# Antibody Fv edits against a STAS domain-containing protein

The target is a STAS domain-containing protein from Oceanospirillales. Structures and outcomes alike are computed, not measured, so experiments could disagree with any binding effect described here.

Target sequence: MNTVEVTAPGKIALKGAVDVDTAAELEVAGMALIDSQVSPLWEVDLSAVTRADSAALALLLSWMRDAGNKQIGLTFTGFPDELMALAGVCGVDSLLPMA

Starting design, an antibody Fv with heavy (H:) and light (L:) chains, each numbered sequentially: VH: QVQLVQSGAEVKKPGSSVKVSCKASGYTFTDYYMHWVRQAPGQGLEWIGYINPKNGKTEYNQKFKDKATITADESTNTAYMELSSLRSEDTAVYYCARWGLDGDYWGQGTLVTVSS VL: DIQMTQSPSTLSASVGDRVTITCSASSSISLLHWYQQKPGKAPKLLIYTITNLASGVPARFSGSGSGTEFTLTISSLQPDDFATYYCHQTHTTQRTFGQGTKVEVK

In silico complex, binder last:
Amino acid sequence: MNTVEVTAPGKIALKGAVDVDTAAELEVAGMALIDSQVSPLWEVDLSAVTRADSAALALLLSWMRDAGNKQIGLTFTGFPDELMALAGVCGVDSLLPMA
Amino acid sequence: QVQLVQSGAEVKKPGSSVKVSCKASGYTFTDYYMHWVRQAPGQGLEWIGYINPKNGKTEYNQKFKDKATITADESTNTAYMELSSLRSEDTAVYYCARWGLDGDYWGQGTLVTVSS
Amino acid sequence: DIQMTQSPSTLSASVGDRVTITCSASSSISLLHWYQQKPGKAPKLLIYTITNLASGVPARFSGSGSGTEFTLTISSLQPDDFATYYCHQTHTTQRTFGQGTKVEVK
């Protein structure tokens, strides 16, 4: 099971499996939630992500691009160790603002 | 090439209204907010508000909340700003602007002059 | 609302000078941007989110700061850099500009 949801004003959580099978729908849903509110800053909590592959990184980078084009700041918290390692291997860890 | 083309200058009497248009081209209109910014003669910049063209959601500077109404028409890639109950202090150049990581793009500005 | 105060209001400088413009916020912010404007022209984004150069902006421009104090630095002023500079915060929904700093020829 996987979801993206608003947990507090300016905070969203990504939960469950984020992979090639789920990322496209989660990307769209998460950006729609961010767009539905007027908060200029969002914390993206990843602590409940149970499985992630390179599609998860593509999702996060897509959110960074879309939010950046709207002057919305994102920060990421709760990075799972495997996703952090993957970001490092892919050379994109410096592109993701982390708390 | 991104381009924002605004409607022409307007001369208005106090108490009337004006609607300024901003036609966008060269990018996907619904992917970016459209902002409106004003600059009174010899003065600094003031942010008026924005619209998300994808869903019509707006946000306004509180100073302008009862003055400005921002709309967008996806079918013509055009944003609009209507100013109501015009007063002489509303005399300014009004810009539309689209900000993005690829750079920012501004209209040429529309001078609105309010005089009796 | 967050008040943005720029210093100085006017700065006289020569080509080749190091120019520093400051922007002070009435409370802590993390989304601050710098714009350049020349007379009769629309503003142009220079720096977004404190430190990032916008596309096509020369490397002599840099931004720094945190909390309530932010700076725009021009390492070696060029003729094209005589203009008015504005800071702009988007940290809150009530976005605000500083009052501007005019950089003019000495």

## Round 1: H:W99M

The edit H:W99M ranks far worse than the starting design, which stays the running best. H:W99 sits in CDR-H3, where its broad aromatic side chain packs against target G68, N69 and Q71. With methionine there, the model finds no reliable placement for the binder, so no new contacts can be read. A likely reason is the loss of the flat aromatic surface, which a thinner, flexible side chain does not replace.

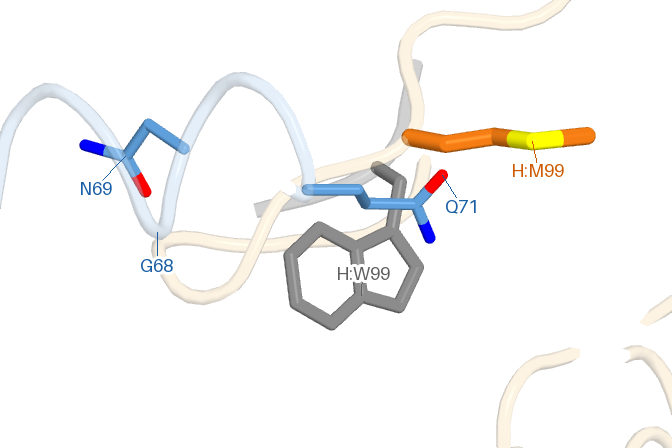
Close-up of H:W99M with target G68, N69 and Q71; the old side chain is gray, the new one orange and the target's residues blue. Throughout, dashed lines are the polar contacts of just the one model drawn; the text counts only contacts that most of the models share.

## Round 2: H:Y32W, H:Y33V and L:T90Q

Together, H:Y32W, H:Y33V and L:T90Q are strongly disfavored by the calculation, and none is carried forward. The two tyrosines are neighbors in CDR-H1: H:Y32 packs on target N69 and H:Y33 on target K70. L:T90, in CDR-L3, has only slight contact with target P40 and Q71. The variant has no trustworthy predicted pose. Valine at H:33 is much smaller than tyrosine and has no ring to lay against K70, which may contribute, but the three edits cannot be separated here.

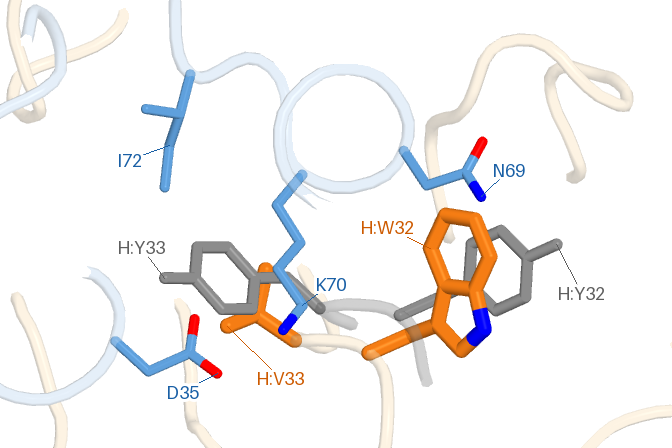
Close-up of H:Y32W and H:Y33V, laid onto the earlier design's pose, with target D35, N69, K70 and I72.

## Round 3: L:H33Y

L:H33Y is computed to be favorable and becomes the running best. This CDR-L1 position starts as a histidine that makes only marginal contact with target Q71. The tyrosine packs on Q71, and nearby L:T90 now does so too. The larger aromatic side chain probably covers more of the glutamine.

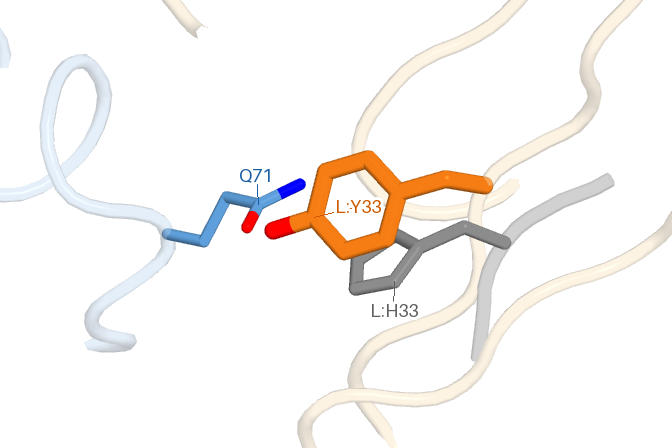
Close-up of L:H33Y with target Q71.

## Round 4: H:D102N, L:Y33W and L:R95H

The combination of H:D102N, L:Y33W and L:R95H ranks far worse, so the running best keeps its residues at all three positions. H:D102, in CDR-H3, has little contact with target N69, while L:Y33 packs on target Q71. L:R95, in CDR-L3, does more: its side chain hydrogen-bonds to Q71 and to the backbone of K70, and it packs on Q71. No dependable pose emerges for the variant. Histidine is shorter than arginine and may not keep those hydrogen bonds, though the blame cannot be assigned to one edit.

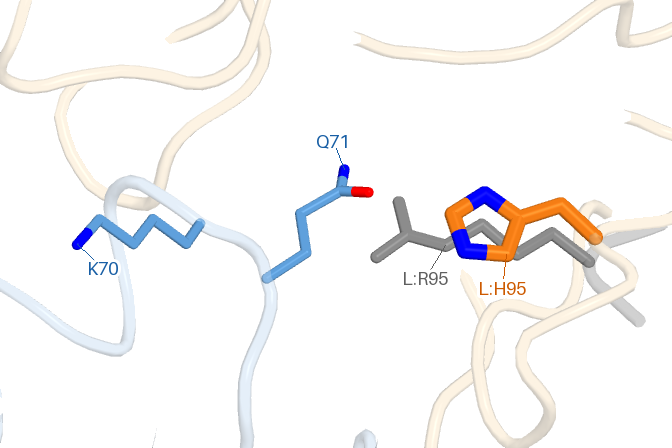
Close-up of L:R95H with target K70 and Q71.

## Round 5: H:Y50L and H:L101N

With H:Y50L and H:L101N made together, predicted binding is stronger, and both edits enter the running best. H:50, in CDR-H2, is only marginally in contact with target V38 before and after. In CDR-H3, H:L101 packs on target R65, G68 and N69 and has a backbone hydrogen bond to N69. H:N101 instead packs on G68 alone, with a backbone-to-backbone hydrogen bond there.

The light chain loses contacts: L:T90 no longer packs on Q71, L:T93 no longer packs on V38, and L:R95 gives up its hydrogen bond to Q71. The contacts therefore do not explain the gain, and neither edit can claim it alone.

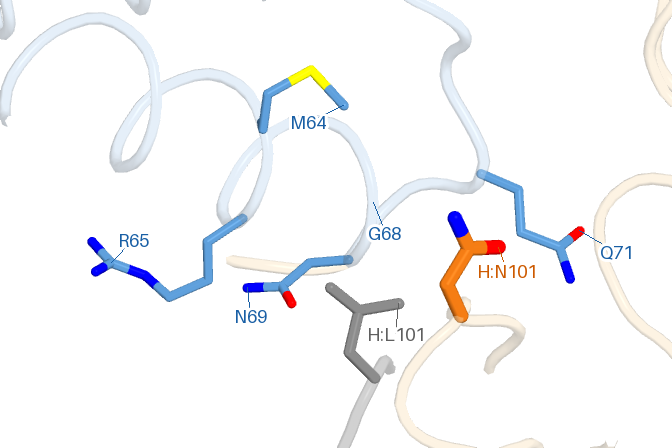
Close-up of H:L101N with target M64, R65, G68, N69 and Q71.

## Round 6: H:N101T

H:N101T is computed to be strongly unfavorable, and asparagine stays. The threonine keeps everything listed for the asparagine in CDR-H3: the backbone-to-backbone hydrogen bond with target G68 and the packing on that glycine. The two residues are both polar and not far apart in size, so neither the contacts nor simple chemistry accounts for so large a drop.

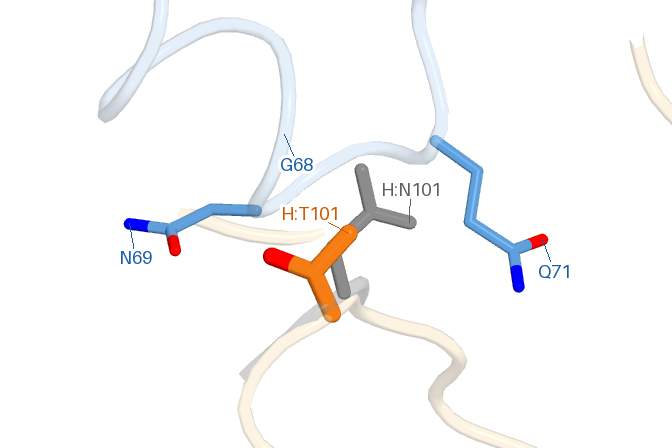
Close-up of H:N101T with target G68, N69 and Q71.

## Round 7: L:T90Q

L:T90Q ranks better on its own and joins the running best. In CDR-L3, L:T90 only grazes target P40 and Q71. The glutamine packs on Q71 and hydrogen-bonds to it, a match that plausibly comes from its longer, amide-bearing side chain. Elsewhere, H:Y32 gains a hydrogen bond to N69, while H:W99 stops packing on Q71.

The same edit was part of Round 2, so that loss more likely lay with the changes to the heavy-chain tyrosines, or with the combination.

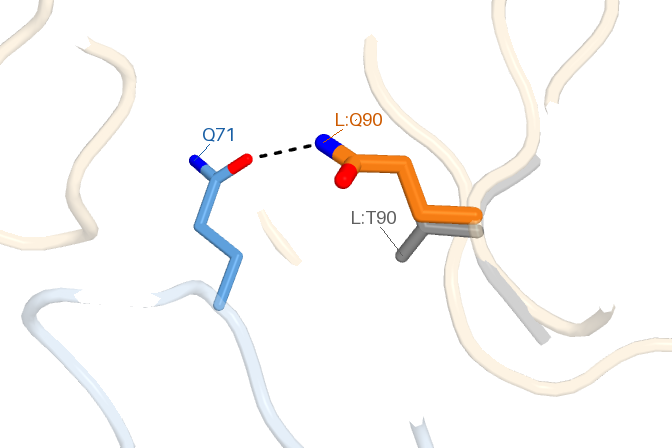
Close-up of L:T90Q with target Q71.

## Round 8: H:N101F and L:T93S

The pair H:N101F and L:T93S is heavily disfavored by the calculation and is dropped. H:F101 keeps the backbone-to-backbone hydrogen bond with target G68 and extends its packing from G68 to Q71 and I72. L:S93, in CDR-L3, loses the packing that threonine had on V38.

Other contacts appear: H:L50 packs on V38, H:W99 on Q71, and the side chain of L:R95 hydrogen-bonds to the backbone of V38. On balance the interface looks richer, so the contacts do not explain the result. Serine's missing methyl group is one possible cost, but it is not isolated here.

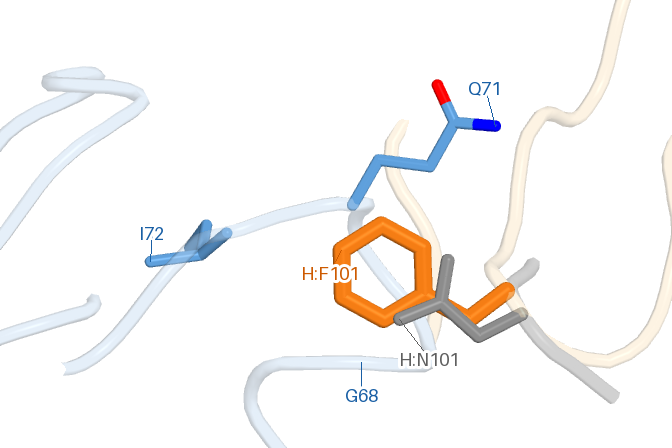
Close-up of H:N101F with target G68, Q71 and I72.

## Round 9: H:N52D, H:N101F and L:Q90S

For H:N52D, H:N101F and L:Q90S together, predicted binding is weaker, and the running best is unchanged. In CDR-H2, H:D52 forms a salt bridge with target K70 but also brings its negative charge close to target D35. H:F101 packs on G68, Q71 and I72. L:S90 loses both the hydrogen bond and the packing that glutamine made with Q71.

H:L50 gains packing on V38 and H:W99 on Q71, while the backbone hydrogen bond from H:D31 to K70 disappears. Repulsion at D35 and the shortened side chain at L:90 are both plausible costs, and this round cannot weigh them separately.

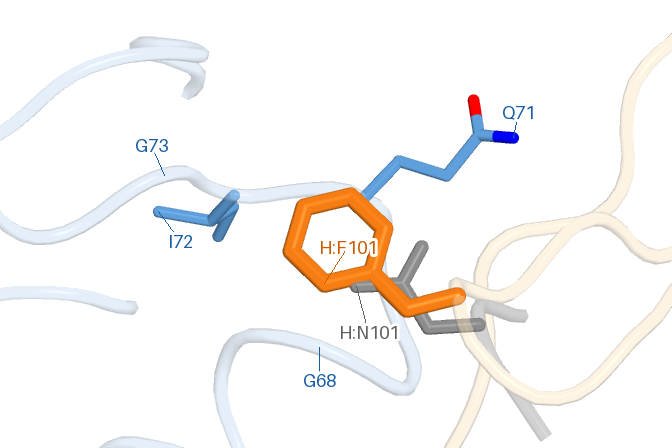
Close-up of H:N101F with target G68, Q71, I72 and G73.

## Round 10: H:G100A, H:N101F and L:L31Q

H:G100A, H:N101F and L:L31Q together rank better, and all three are carried forward. In CDR-H3, H:A100 keeps the backbone hydrogen bond to target Q71 and adds packing on N69, while H:F101 packs on G68, Q71 and I72. In CDR-L1, L:L31 had packed on P40 and L41. The side chain of L:Q31 hydrogen-bonds to the backbone of P40, Q71 and G73 and still packs on L41.

H:Y33 now also packs on I72, H:L50 packs on V38, and H:N52 hydrogen-bonds to D35. In exchange, H:Y32 loses its hydrogen bond to N69, H:K57 its packing on S36, and L:Q90 its packing on Q71. Glutamine's ability to satisfy exposed backbone groups may help, but the credit belongs to the set. Phenylalanine at H:101 did not bring a gain in its two earlier combinations.

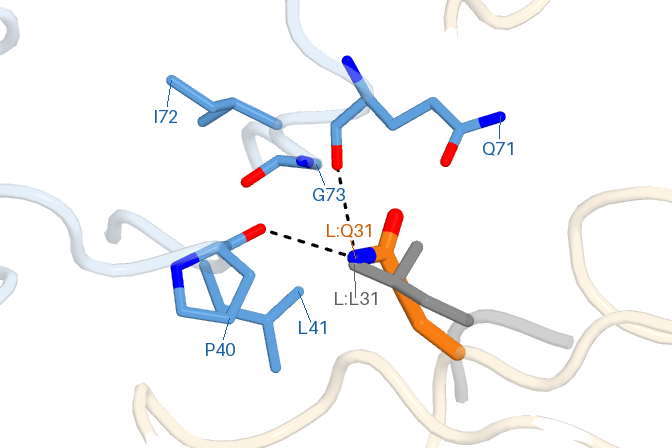
Close-up of L:L31Q with target P40, L41, Q71, I72 and G73.

## Round 11: H:Y32Q, H:Y33D and L:Q90Y

The trio H:Y32Q, H:Y33D and L:Q90Y ranks far worse, and none of it is kept. Before the change, H:Y32 packs on target N69, H:Y33 packs on K70 and I72, and L:Q90 hydrogen-bonds to Q71. The variant yields no reliable pose. An aspartate at H:33 could in principle attract K70, but it offers no aromatic surface to I72. That may be part of the loss, though the edits are not separated.

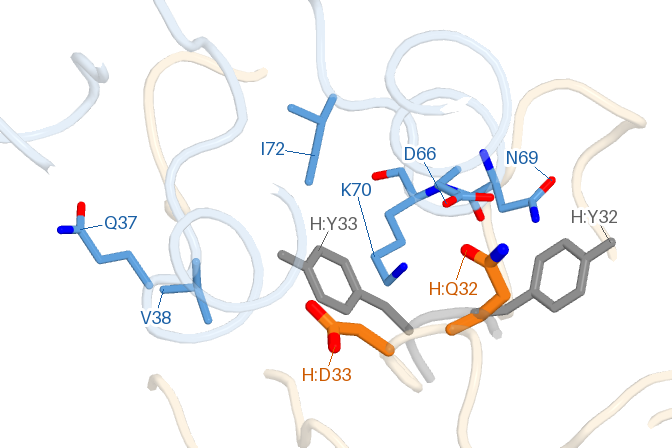
Close-up of H:Y33D and H:Y32Q, laid onto the earlier design's pose, with target Q37, V38, D66, N69, K70 and I72.

## Round 12: H:E59M and L:T93I

H:E59M with L:T93I is computed to be strongly unfavorable, so glutamate and threonine remain. H:E59, in CDR-H2, and L:T93, in CDR-L3, both pack on target V38. The edits make both side chains more hydrophobic, which might seem to suit a valine, yet the model cannot place the variant with confidence. The bulkier isoleucine may crowd this spot, but the contacts cannot confirm it.

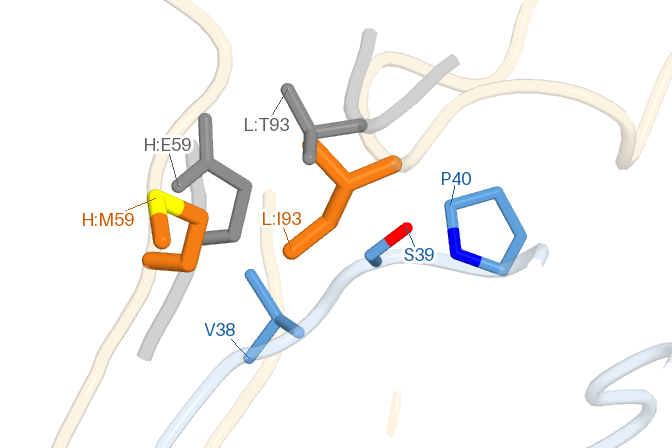
Close-up of L:T93I and H:E59M, laid onto the earlier design's pose, with target V38, S39 and P40.

## Round 13: H:Y32R

H:Y32R, tested alone, is strongly disfavored by the calculation and is not adopted. The arginine still packs on target N69 and even gains a side-chain hydrogen bond to the N69 backbone. On the light chain, L:Q31 loses its hydrogen bond to the backbone of G73, and L:T93 its packing on V38. The edit also removes an aromatic ring and adds positive charge beside N69, whose sequence neighbor K70 is positive too; this may outweigh the new hydrogen bond.

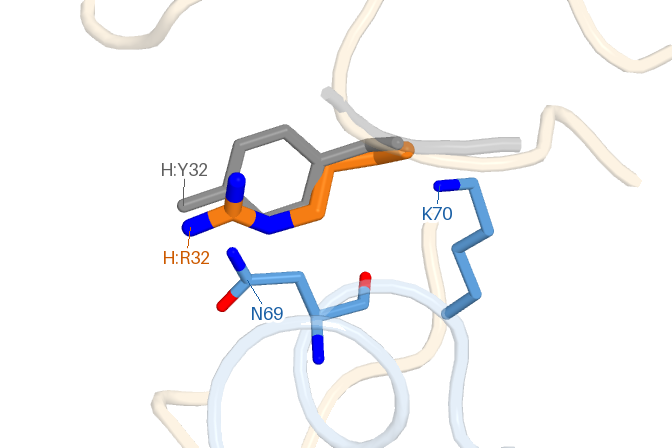
Close-up of H:Y32R with target N69 and K70.

## Round 14: H:Y32L

With H:Y32L, predicted binding is far weaker, and tyrosine keeps its place. Leucine still packs on target N69, so the direct contact survives in name. Around it, H:F101 starts packing on N69 but leaves Q71 and I72, and H:N52 loses its hydrogen bond to D35; L:Q90 gains packing on Q71. Leucine has neither the ring nor the hydroxyl of tyrosine, which may be why it is a poor substitute.

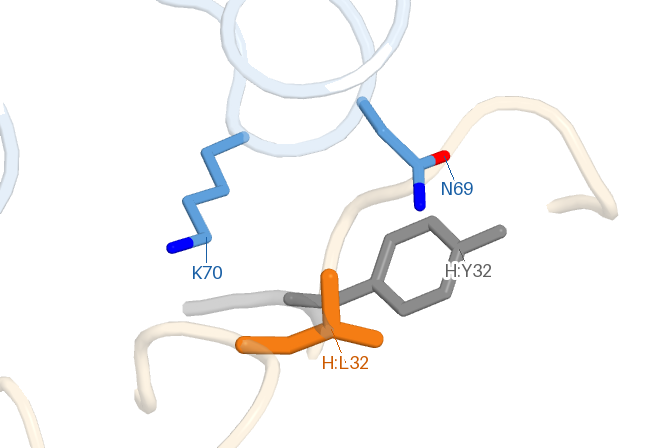
Close-up of H:Y32L with target N69 and K70.

## Round 15: L:Y33H

L:Y33H ranks about level with the running best, which therefore keeps its tyrosine. This reverses the Round 3 edit in a changed setting. Histidine merely grazes target Q71, where tyrosine packs, and H:A100 loses its backbone hydrogen bond to Q71. Against that, the side chain of H:K57 gains a hydrogen bond to the S36 backbone, and H:F101 packs on G73. These gains may offset the losses.

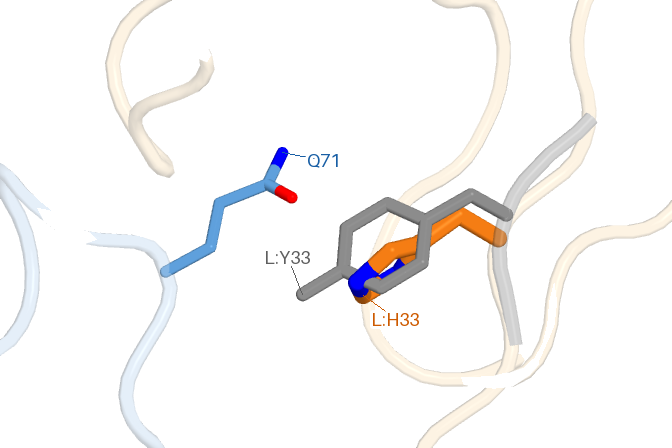
Close-up of L:Y33H with target Q71.

## Round 16: H:D31N, H:Y33T and H:N55L

H:D31N, H:Y33T and H:N55L together rank far worse, and all three are rejected. In CDR-H1, H:D31 has a backbone hydrogen bond to target K70, and H:Y33 packs on K70 and I72. In CDR-H2, the side chain of H:N55 hydrogen-bonds to the backbone of D35. The variant gives no trustworthy pose. Leucine cannot make the side-chain hydrogen bond of H:N55, and threonine lacks tyrosine's ring; either loss could matter.

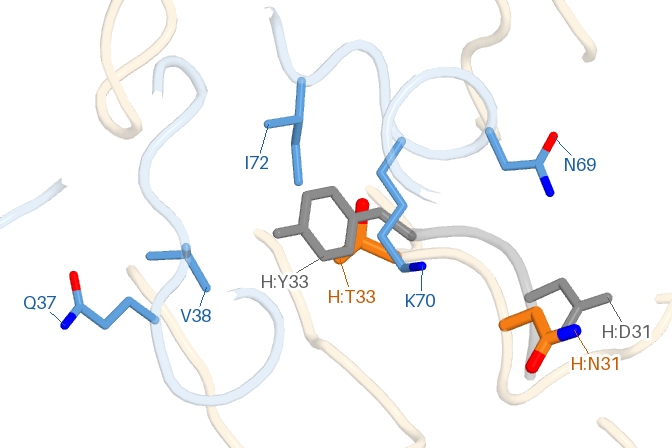
Close-up of H:Y33T and H:D31N, laid onto the earlier design's pose, with target Q37, V38, N69, K70 and I72.

## Round 17: H:F101Q, L:Y33H and L:Q90S

The set H:F101Q, L:Y33H and L:Q90S is computed to be unfavorable, and the running best stands. H:Q101 keeps its contacts with target G68 but no longer packs on Q71 and I72. L:H33 still packs on Q71, while L:S90 loses glutamine's hydrogen bond to it.

H:Y32 gains a hydrogen bond to N69, and H:K57 both packs on S36 and hydrogen-bonds to its backbone. Lost are the H:D31 backbone hydrogen bond to K70, the H:N52 hydrogen bond to D35 and the H:W99 packing on Q71. Since L:Y33H alone was nearly neutral, the cost more likely comes from the other two edits, which are not separated.

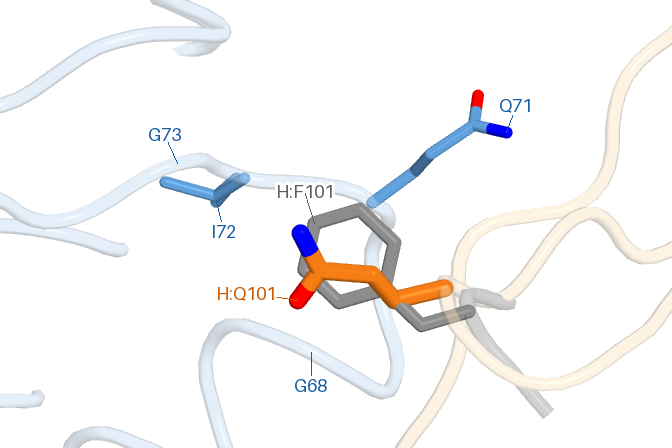
Close-up of H:F101Q with target G68, Q71, I72 and G73.

## Round 18: H:D31W, H:Y33D and H:K54G

H:D31W, H:Y33D and H:K54G together are heavily disfavored by the calculation, and none is kept. H:D31 has its backbone hydrogen bond to target K70, and H:Y33 packs on K70 and I72. H:K54, in CDR-H2, forms a salt bridge with D35, although it also lies near the like-charged K70. No dependable pose is found. Glycine has no charge with which to hold D35, a plausible part of the loss.

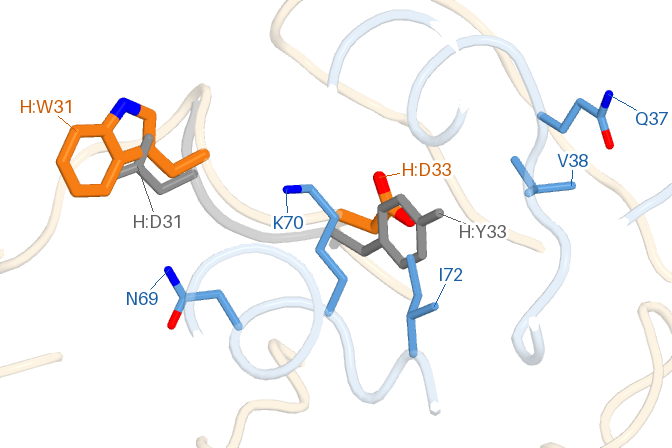
Close-up of H:Y33D and H:D31W, laid onto the earlier design's pose, with target Q37, V38, N69, K70 and I72.

## The overall best design

The best design is the one reached in Round 10. It differs from the start by H:Y50L, H:G100A, H:L101F, L:L31Q, L:H33Y and L:T90Q, and it ranks far better than the start.

Final design: VH: QVQLVQSGAEVKKPGSSVKVSCKASGYTFTDYYMHWVRQAPGQGLEWIGLINPKNGKTEYNQKFKDKATITADESTNTAYMELSSLRSEDTAVYYCARWAFDGDYWGQGTLVTVSS VL: DIQMTQSPSTLSASVGDRVTITCSASSSISQLYWYQQKPGKAPKLLIYTITNLASGVPARFSGSGSGTEFTLTISSLQPDDFATYYCHQQHTTQRTFGQGTKVEVK

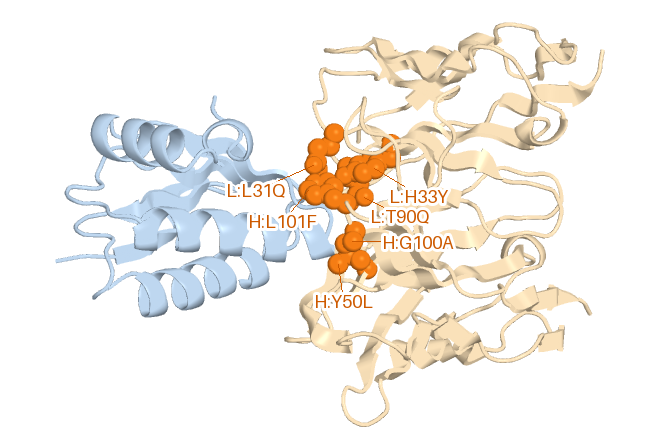
The whole final complex, with the target pale blue, the binder pale orange and the side chains that differ from the start shown as orange spheres.

## What this target wants from a binder

The predictions favor aromatic side chains over the target's G68 to I72 stretch. H:W99 should stay large and aromatic, since methionine fails alone. H:Y32 should stay tyrosine: arginine and leucine each fail alone, even while touching N69. H:Y33 also looks important, because every set that replaces it ranks far worse, though it was never tested by itself.

Q71 favors a side chain that can both reach it and hydrogen-bond. Glutamine at L:90 helps on its own, while serine and tyrosine appear only in losing sets. At L:33, tyrosine and histidine are nearly interchangeable in the final setting. At H:101, phenylalanine is favored only alongside H:A100 and L:Q31, and an apparently intact contact is no guarantee there, as threonine shows.

Around D35, the predictions favor keeping the positive charge of H:K54 and the neutral, polar H:N52 and H:N55, and avoiding added negative charge. V38 is served by H:L50, H:K57, H:E59 and L:T93; both a smaller and a bulkier residue at L:93 appear in losing pairs. Polar L:Q31 suits the exposed backbone near P40 and G73, though its benefit was seen only in combination.